# A nanobody interface on MlaB from Nocardioides

The nanobody covered a largely helical surface on the MlaB component of an ABC-type transporter from Nocardioides. Acidic side chains and an arginine surrounded an exposed phenylalanine there, with a loop and a second helix alongside. All structures and binding outcomes described here were computed, not measured.

Target sequence: MNHPAPADSLRIHHTAPGDLRVTGGVYEQEDLERLDFEVTGATEGFTRNVSLDLSDIDFLPSLAVGTLIALARRAERDGVAVTLTARAGTLAHRVLSVVGVPVGEPAGGTGDLVG

Starting nanobody (VHH): QVQLVESGGGLVQAGDSLRLSCAASGRTSDTNIAGWFRQALGKEREFVAVILLSSGSAYYTDSVKGRFTISRDNAKNTVYLQMNSLKPEDTAVYYCARGRLTYGGKPPNQDSYIYWGQGTQVTVSS

Residues are numbered sequentially along each chain, not by an antibody scheme. Every substitution was in the binder. Each variant was compared with the working design, the best so far, and its substitutions were carried forward only if it came out ahead.

## CDR2 and the middle of CDR3

The first variant combined p.Ser57Phe in CDR2 with p.Gly104Leu in CDR3. Ser57 lay against target Phe37 and hydrogen-bonded to target Glu38, while the Gly104 backbone bonded to target Asp36 and Arg74. The pair was predicted to destabilize the complex greatly, and no reliable pose emerged. Either bulky side chain could have crowded a close polar contact.

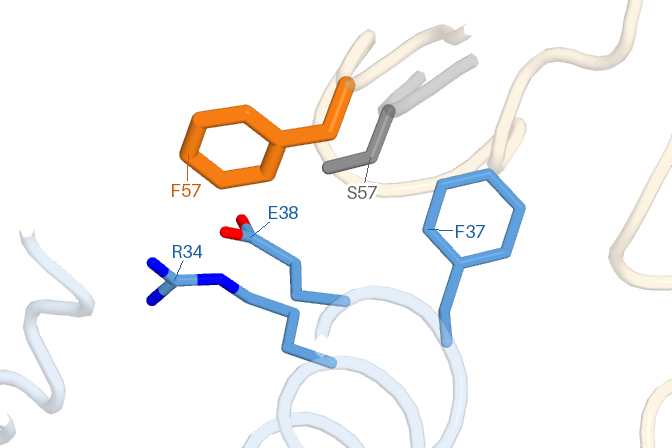
Substitution p.Ser57Phe, with the old side chain in gray, the new one in orange and target Arg34, Phe37 and Glu38 in blue. Each close-up shows one of several predicted models, with close polar atoms joined by dashes; only those that persist from model to model count as bonds in the text.

In another variant, p.Ser55Gly removed a CDR2 side chain resting on target Arg34, and p.Gly104Lys replaced the glycine bonded to target Asp36 and Arg74. It came out far behind in the prediction and could not be placed with confidence. Both replacements of Gly104 had now fared poorly, suggesting little room for a side chain, although neither was tested alone.

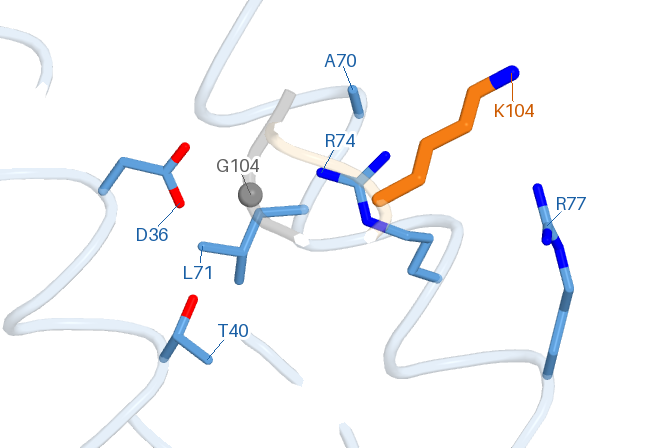
Substitution p.Gly104Lys, overlaid on the earlier pose, near target Asp36, Arg74 and Arg77.

Next, p.Ala34Val altered a CDR1 residue with no stable target contact, and p.Tyr103Leu a CDR3 residue that only grazed target Asp36. Together they were predicted to stabilize the complex, and both entered the working design. Val34 still made no lasting contact, but Leu103 packed against target Thr67 and Ala70. Binder Ser57 gained a hydrogen bond to target Arg34 and binder Leu101 reached target Asp36, while Gly104 lost its bond to target Arg74. Nonpolar packing on the second helix may have helped, though an indirect effect of Val34 remained possible.

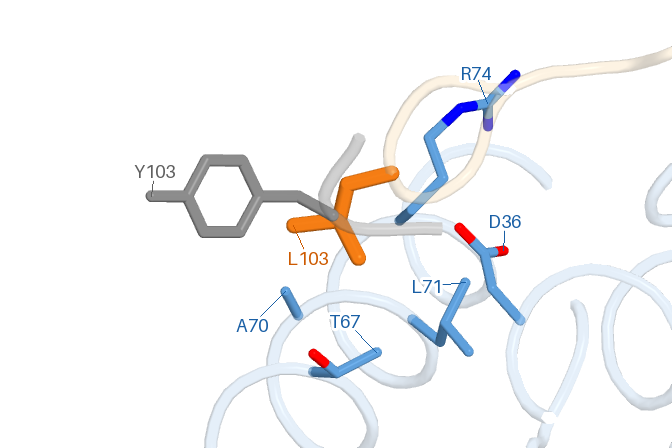
Substitution p.Tyr103Leu beside target Asp36, Thr67 and Ala70.

Three substitutions followed: p.Ala58Thr, p.Leu103Phe and p.Ile114Asp. Ala58 in CDR2 brushed target Phe37, Leu103 rested on target Thr67 and Ala70, and Ile114 in CDR3 had no steady partner. The prediction put this variant far behind. Without a dependable pose, the loss could not be traced to any one change.

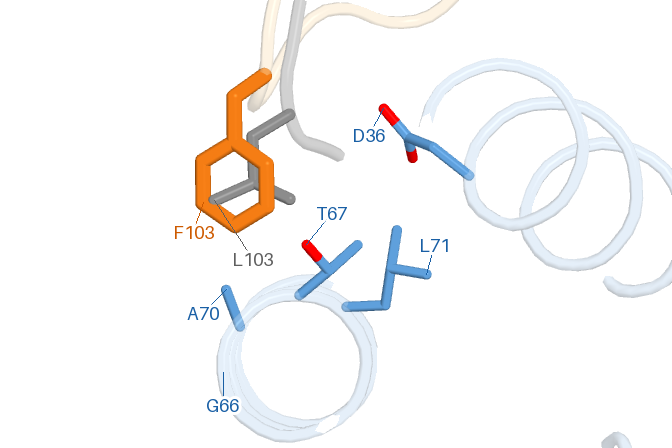
Substitution p.Leu103Phe near target Asp36, Thr67 and Ala70.

The p.Leu103Phe substitution was also combined with p.Ser57Asn and p.Arg100Asn. Besides the leucine's contacts with target Thr67 and Ala70, this involved the bonds from Ser57 to target Arg34 and Glu38, and a faint contact between CDR3 Arg100 and target Glu33. A large destabilization was predicted. Asn57 kept its contacts with target Phe37 and Glu38 but not Arg34, and neither Asn100 nor Phe103 engaged the target steadily. These losses, and one less positive charge near an acidic surface, may all have contributed.

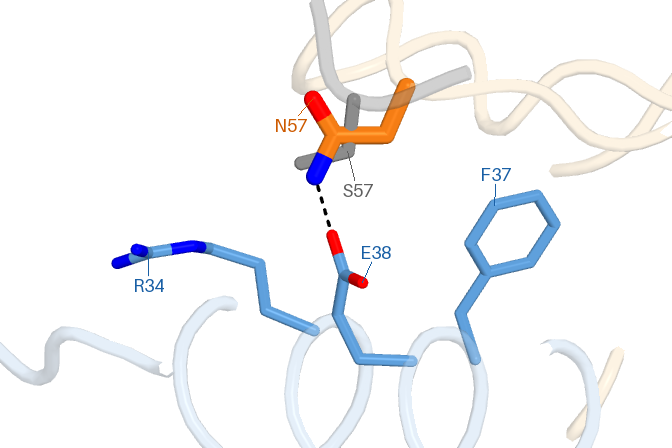
Substitution p.Ser57Asn beside target Arg34, Phe37 and Glu38.

## Around target Glu33 and Phe37

Within CDR2, p.Leu52Ala, p.Ser54Glu and p.Ser57Asp were made together. Leu52 covered target Glu33, Arg34 and Phe37, Ser54 touched target Glu30, and Ser57 linked target Arg34 and Glu38. The variant fell far behind in the prediction, with no trustworthy pose. It had removed nonpolar bulk and introduced carboxylates beside target glutamates, either of which could have been costly.

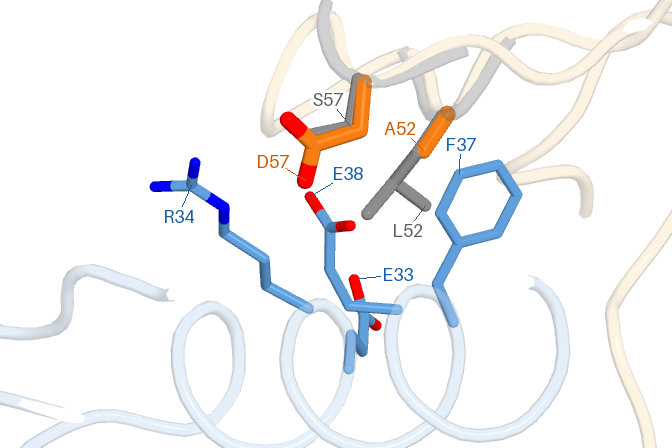
Substitutions p.Ser57Asp and p.Leu52Ala, overlaid on the earlier pose, with target Glu33, Arg34, Phe37 and Glu38.

The pair p.Asn32Asp and p.Gly105Ser replaced a CDR1 residue hydrogen-bonded to target Glu33 and a CDR3 glycine that skimmed target Thr40 and Phe46. It was predicted to destabilize the complex. Asp32 had no stable partner, and Ser105 only grazed target Asp36 and Arg74. Binder Ser54, Ser57 and Leu101 lost their contacts with target Glu30, Arg34 and Asp36, respectively. Exchanging a hydrogen-bond donor for a negative charge beside the glutamate was a plausible cause, though the serine may also have shifted CDR3.

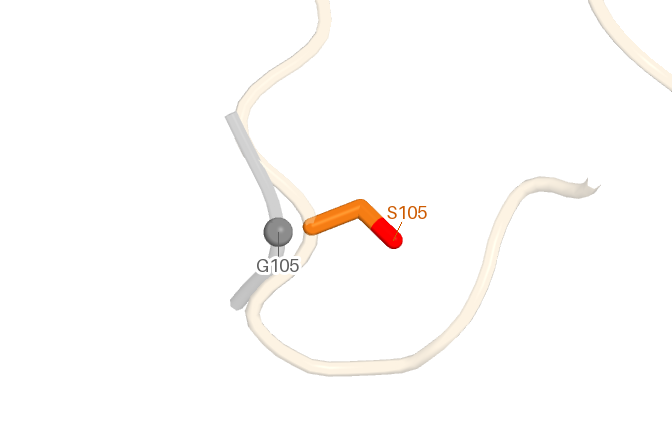
Substitution p.Gly105Ser, with the earlier binder overlaid on the new pose and no target residue near enough to draw.

A single substitution, p.Tyr59Lys, replaced the CDR2 ring that lay over target Phe37 and Gly41. This came out behind in the prediction. Lys59 still touched the phenylalanine but not the glycine. Binder Ile33 also lost contact with target Phe37, and framework Lys65 lost its salt bridge to target Glu44. A flat ring probably covered this patch better than a flexible, charged chain.

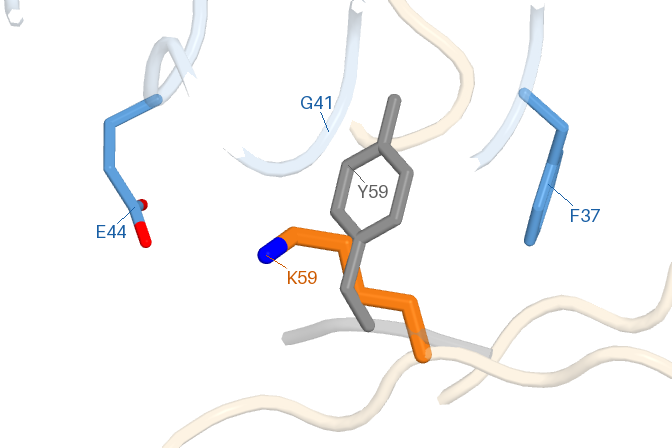
Substitution p.Tyr59Lys near target Phe37, Gly41 and Glu44.

With p.Leu52Val, the side chain spanning target Glu33, Arg34 and Phe37 was shortened by one carbon. The predicted destabilization was large, and the binder's placement became uncertain. Valine is also hydrophobic, so the leucine's reach and shape appeared to matter.

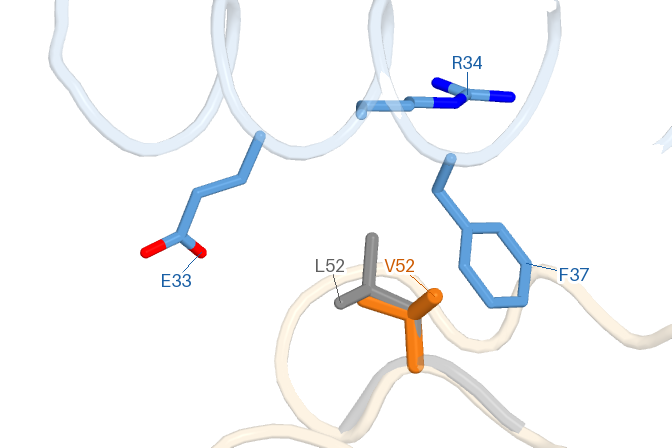
Substitution p.Leu52Val, overlaid on the earlier pose, facing target Glu33, Arg34 and Phe37.

In CDR3, p.Leu101Gly removed the side chain that packed against target Glu33, Asp36 and Phe37. This variant came out far behind in the prediction and had no convincing pose. Glycine probably both gave up packing and loosened the loop.

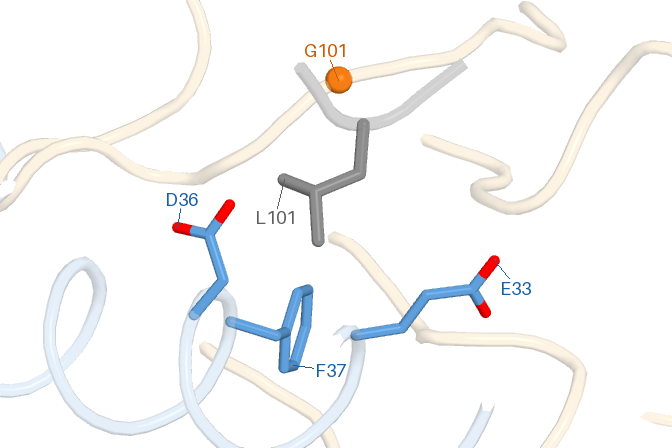
Substitution p.Leu101Gly, overlaid on the earlier pose, with target Glu33, Asp36 and Phe37.

## Along the target helix and adjoining loop

The same leucine was changed by p.Leu101Phe, together with p.Lys106Asn in CDR3. Lys106 touched target Phe46 and formed a salt bridge with target Asp78, but also lay close to the like charge of target Arg74. The variant came out ahead in the prediction and became the working design. Phe101 packed against target Asp36, Phe37 and Thr40, and Asn106 against target Gly45 and Phe46. Binder Gly104 regained its bond to target Arg74 and Ser57 packed against target Glu38, although Leu103 left target Thr67. Aromatic packing, relief of charge repulsion or both may have outweighed the lost salt bridge.

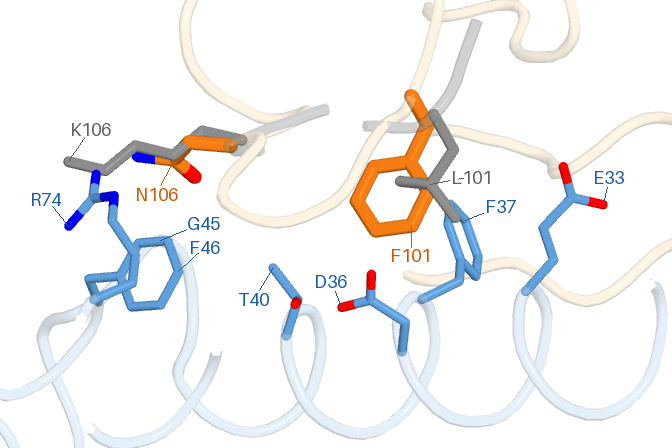
Substitutions p.Leu101Phe and p.Lys106Asn with target Asp36, Phe37, Thr40, Gly45, Phe46 and Arg74.

Another variant paired p.Leu52Val with p.Phe101Tyr, altering the leucine on target Glu33, Arg34 and Phe37 and the ring on target Asp36, Phe37 and Thr40. It was predicted to destabilize the complex severely, and gave no reliable pose. Valine alone had done the same, so little could be inferred about the tyrosine.

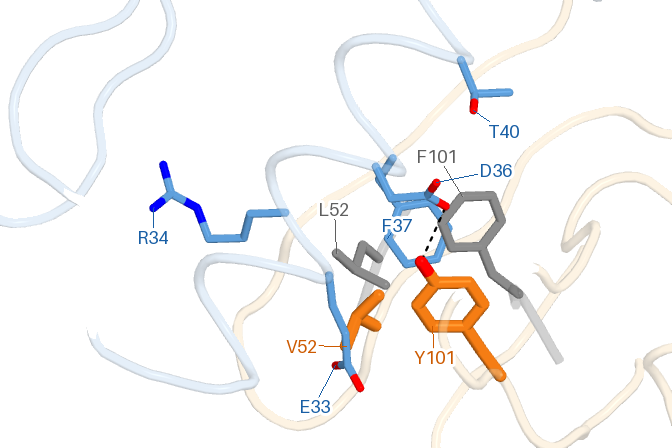
Substitutions p.Phe101Tyr and p.Leu52Val around target Glu33, Asp36 and Phe37.

The substitutions p.Ser57Arg and p.Ala58Val enlarged neighboring CDR2 residues. Ser57 bonded to target Arg34 and Glu38, whereas Ala58 made only glancing contact with target Phe37. The prediction left this variant far behind, its pose unresolved. An arginine might have paired with the glutamate, but its bulk and its charge beside target Arg34 may have worked against it.

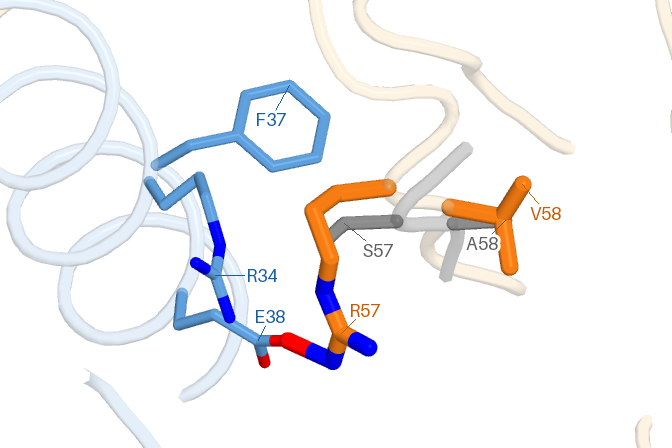
Substitutions p.Ser57Arg and p.Ala58Val near target Arg34, Phe37 and Glu38.

Next came p.Ser57Asp, p.Phe101Asp and p.Asn106Thr. The original side chains contacted target Arg34, Phe37 and Glu38 (Ser57), Asp36, Phe37 and Thr40 (Phe101), and Gly45 and Phe46 (Asn106). The combination was predicted to be strongly destabilizing, and no pose was credible. Repulsion between the new aspartates and target Asp36 and Glu38 was a likely factor, though it was not isolated.

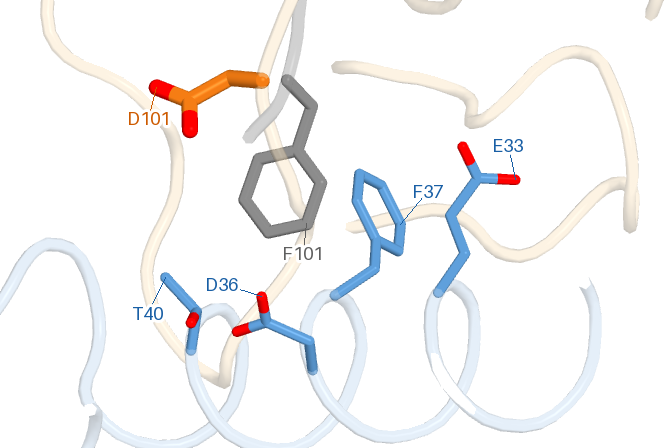
Substitution p.Phe101Asp, overlaid on the earlier pose, near target Glu33, Asp36, Phe37 and Thr40.

In CDR3, p.Phe101Pro replaced the ring on target Asp36, Phe37 and Thr40, while p.Leu103Tyr replaced the leucine on target Ala70. This variant came out about level in the prediction and was not kept. Pro101 made no steady contact, but Tyr103 spread across target Leu32, Glu33, Asp36 and Thr67. The Gly104 backbone bonded to target Asp36 instead of Arg74, and Ser57 stopped packing against target Glu38. The tyrosine's packing may have offset that lost at 101, with proline perhaps holding the loop more rigidly than glycine had.

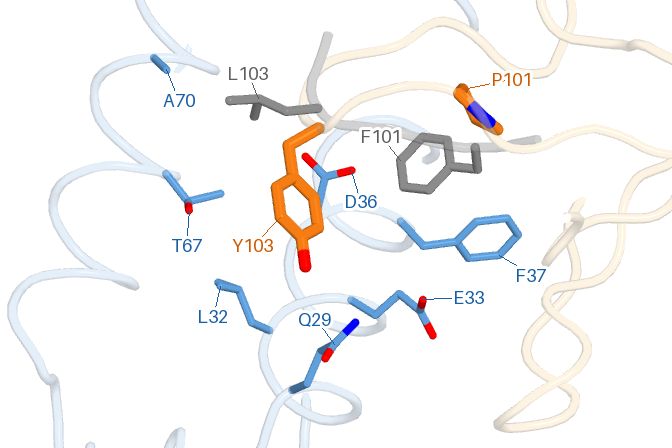
Substitutions p.Leu103Tyr and p.Phe101Pro with target Leu32, Glu33, Asp36, Phe37 and Thr67.

## The margins of the helical patch

One variant altered all three CDRs through p.Thr31Arg, p.Ser55Val and p.Pro107Phe. Thr31 had no stable partner, Ser55 lay on target Arg34, and Pro107 lightly touched target Phe37 and Thr40. The set was predicted to stabilize the complex and was carried forward. Arg31 formed a salt bridge with target Glu33, Val55 packed against target Glu30 and Arg34, and Phe107 met target Phe37. Binder Phe101 exchanged target Thr40 for Glu33, and Leu103 reached target Asp36 and Thr67. Binder Asn32 and Ile33 lost their contacts with target Glu33 and Phe37, respectively. Charge pairing and broader packing were both plausible sources of the gain.

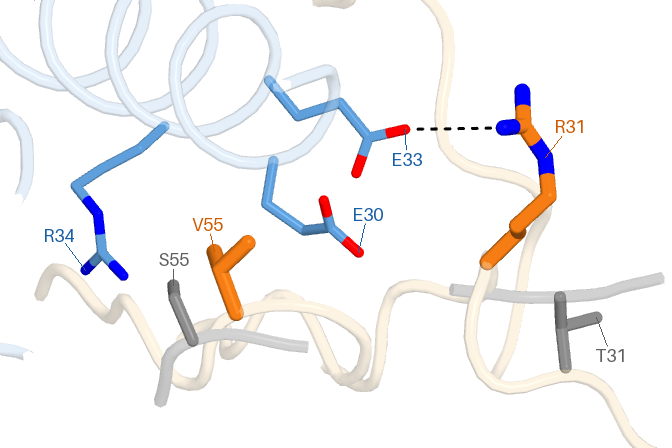
Substitutions p.Ser55Val and p.Thr31Arg beside target Glu30, Glu33 and Arg34.

The p.Leu103Phe substitution was then made alone, with the leucine resting on target Asp36 and Thr67. It came out ahead in the prediction and was retained. Phe103 kept both contacts and added target Leu32 and Glu33, suggesting that the larger ring filled more of the space between the helices. Its earlier poor showings may have reflected the accompanying substitutions or the different CDR3 around it.

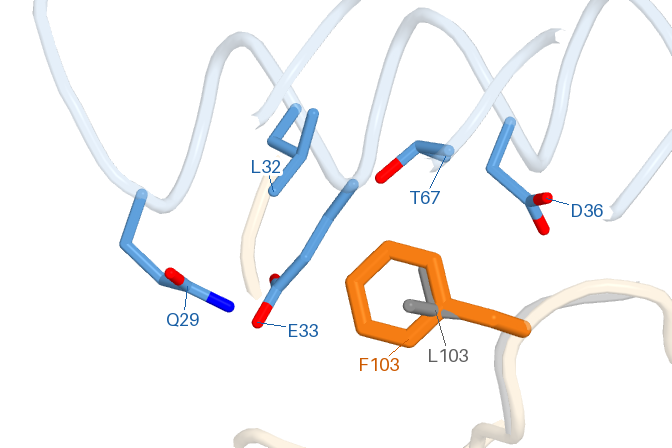
Substitution p.Leu103Phe among target Leu32, Glu33, Asp36 and Thr67.

## The whole interface

That variant was the best overall, coming out far ahead of the starting nanobody in the prediction, with a confidently modelled interface. It carried p.Thr31Arg, p.Ala34Val, p.Ser55Val, p.Leu101Phe, p.Tyr103Phe, p.Lys106Asn and p.Pro107Phe.

Final sequence: QVQLVESGGGLVQAGDSLRLSCAASGRTSDRNIVGWFRQALGKEREFVAVILLSVGSAYYTDSVKGRFTISRDNAKNTVYLQMNSLKPEDTAVYYCARGRFTFGGNFPNQDSYIYWGQGTQVTVSS

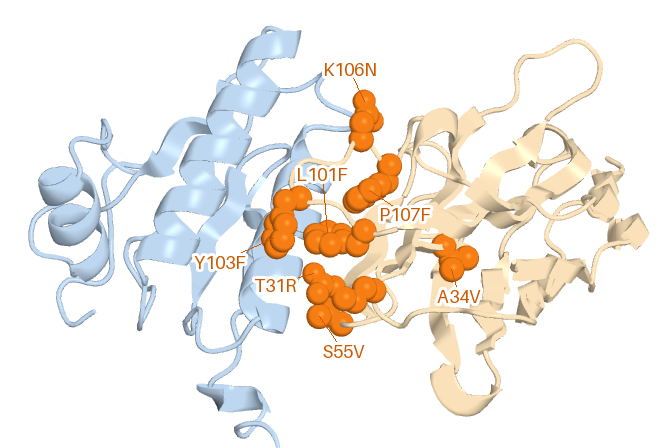
The final complex, with the target in pale blue, the binder in pale orange and side chains differing from the start as orange spheres.

The predictions favored enclosing target Phe37 with nonpolar and aromatic side chains, supplied by binder Val50, Leu52, Tyr59, Phe101 and Phe107. Single substitutions supported leucine at 52, tyrosine at 59 and, in the final setting, phenylalanine at 103 against target Leu32 and Thr67.

Around this core, the favored design used a small hydrogen-bonding serine at 57 for target Arg34 and Glu38, and glycine at 104 for a backbone bond to target Asp36. Positive charges at 31 and 65 paired with target Glu33 and Glu44, valine at 55 covered target Glu30 and Arg34, and neutral asparagine at 106 bonded to the backbone of target Gly45. These preferences were less certain, because none was tested alone.

The predictions disfavored shortening Leu52, lysine at 59 and glycine at 101. Every variant that enlarged Ser57 or Gly104, or added a carboxylate facing this acidic surface, also came out behind, although always in combination with other substitutions.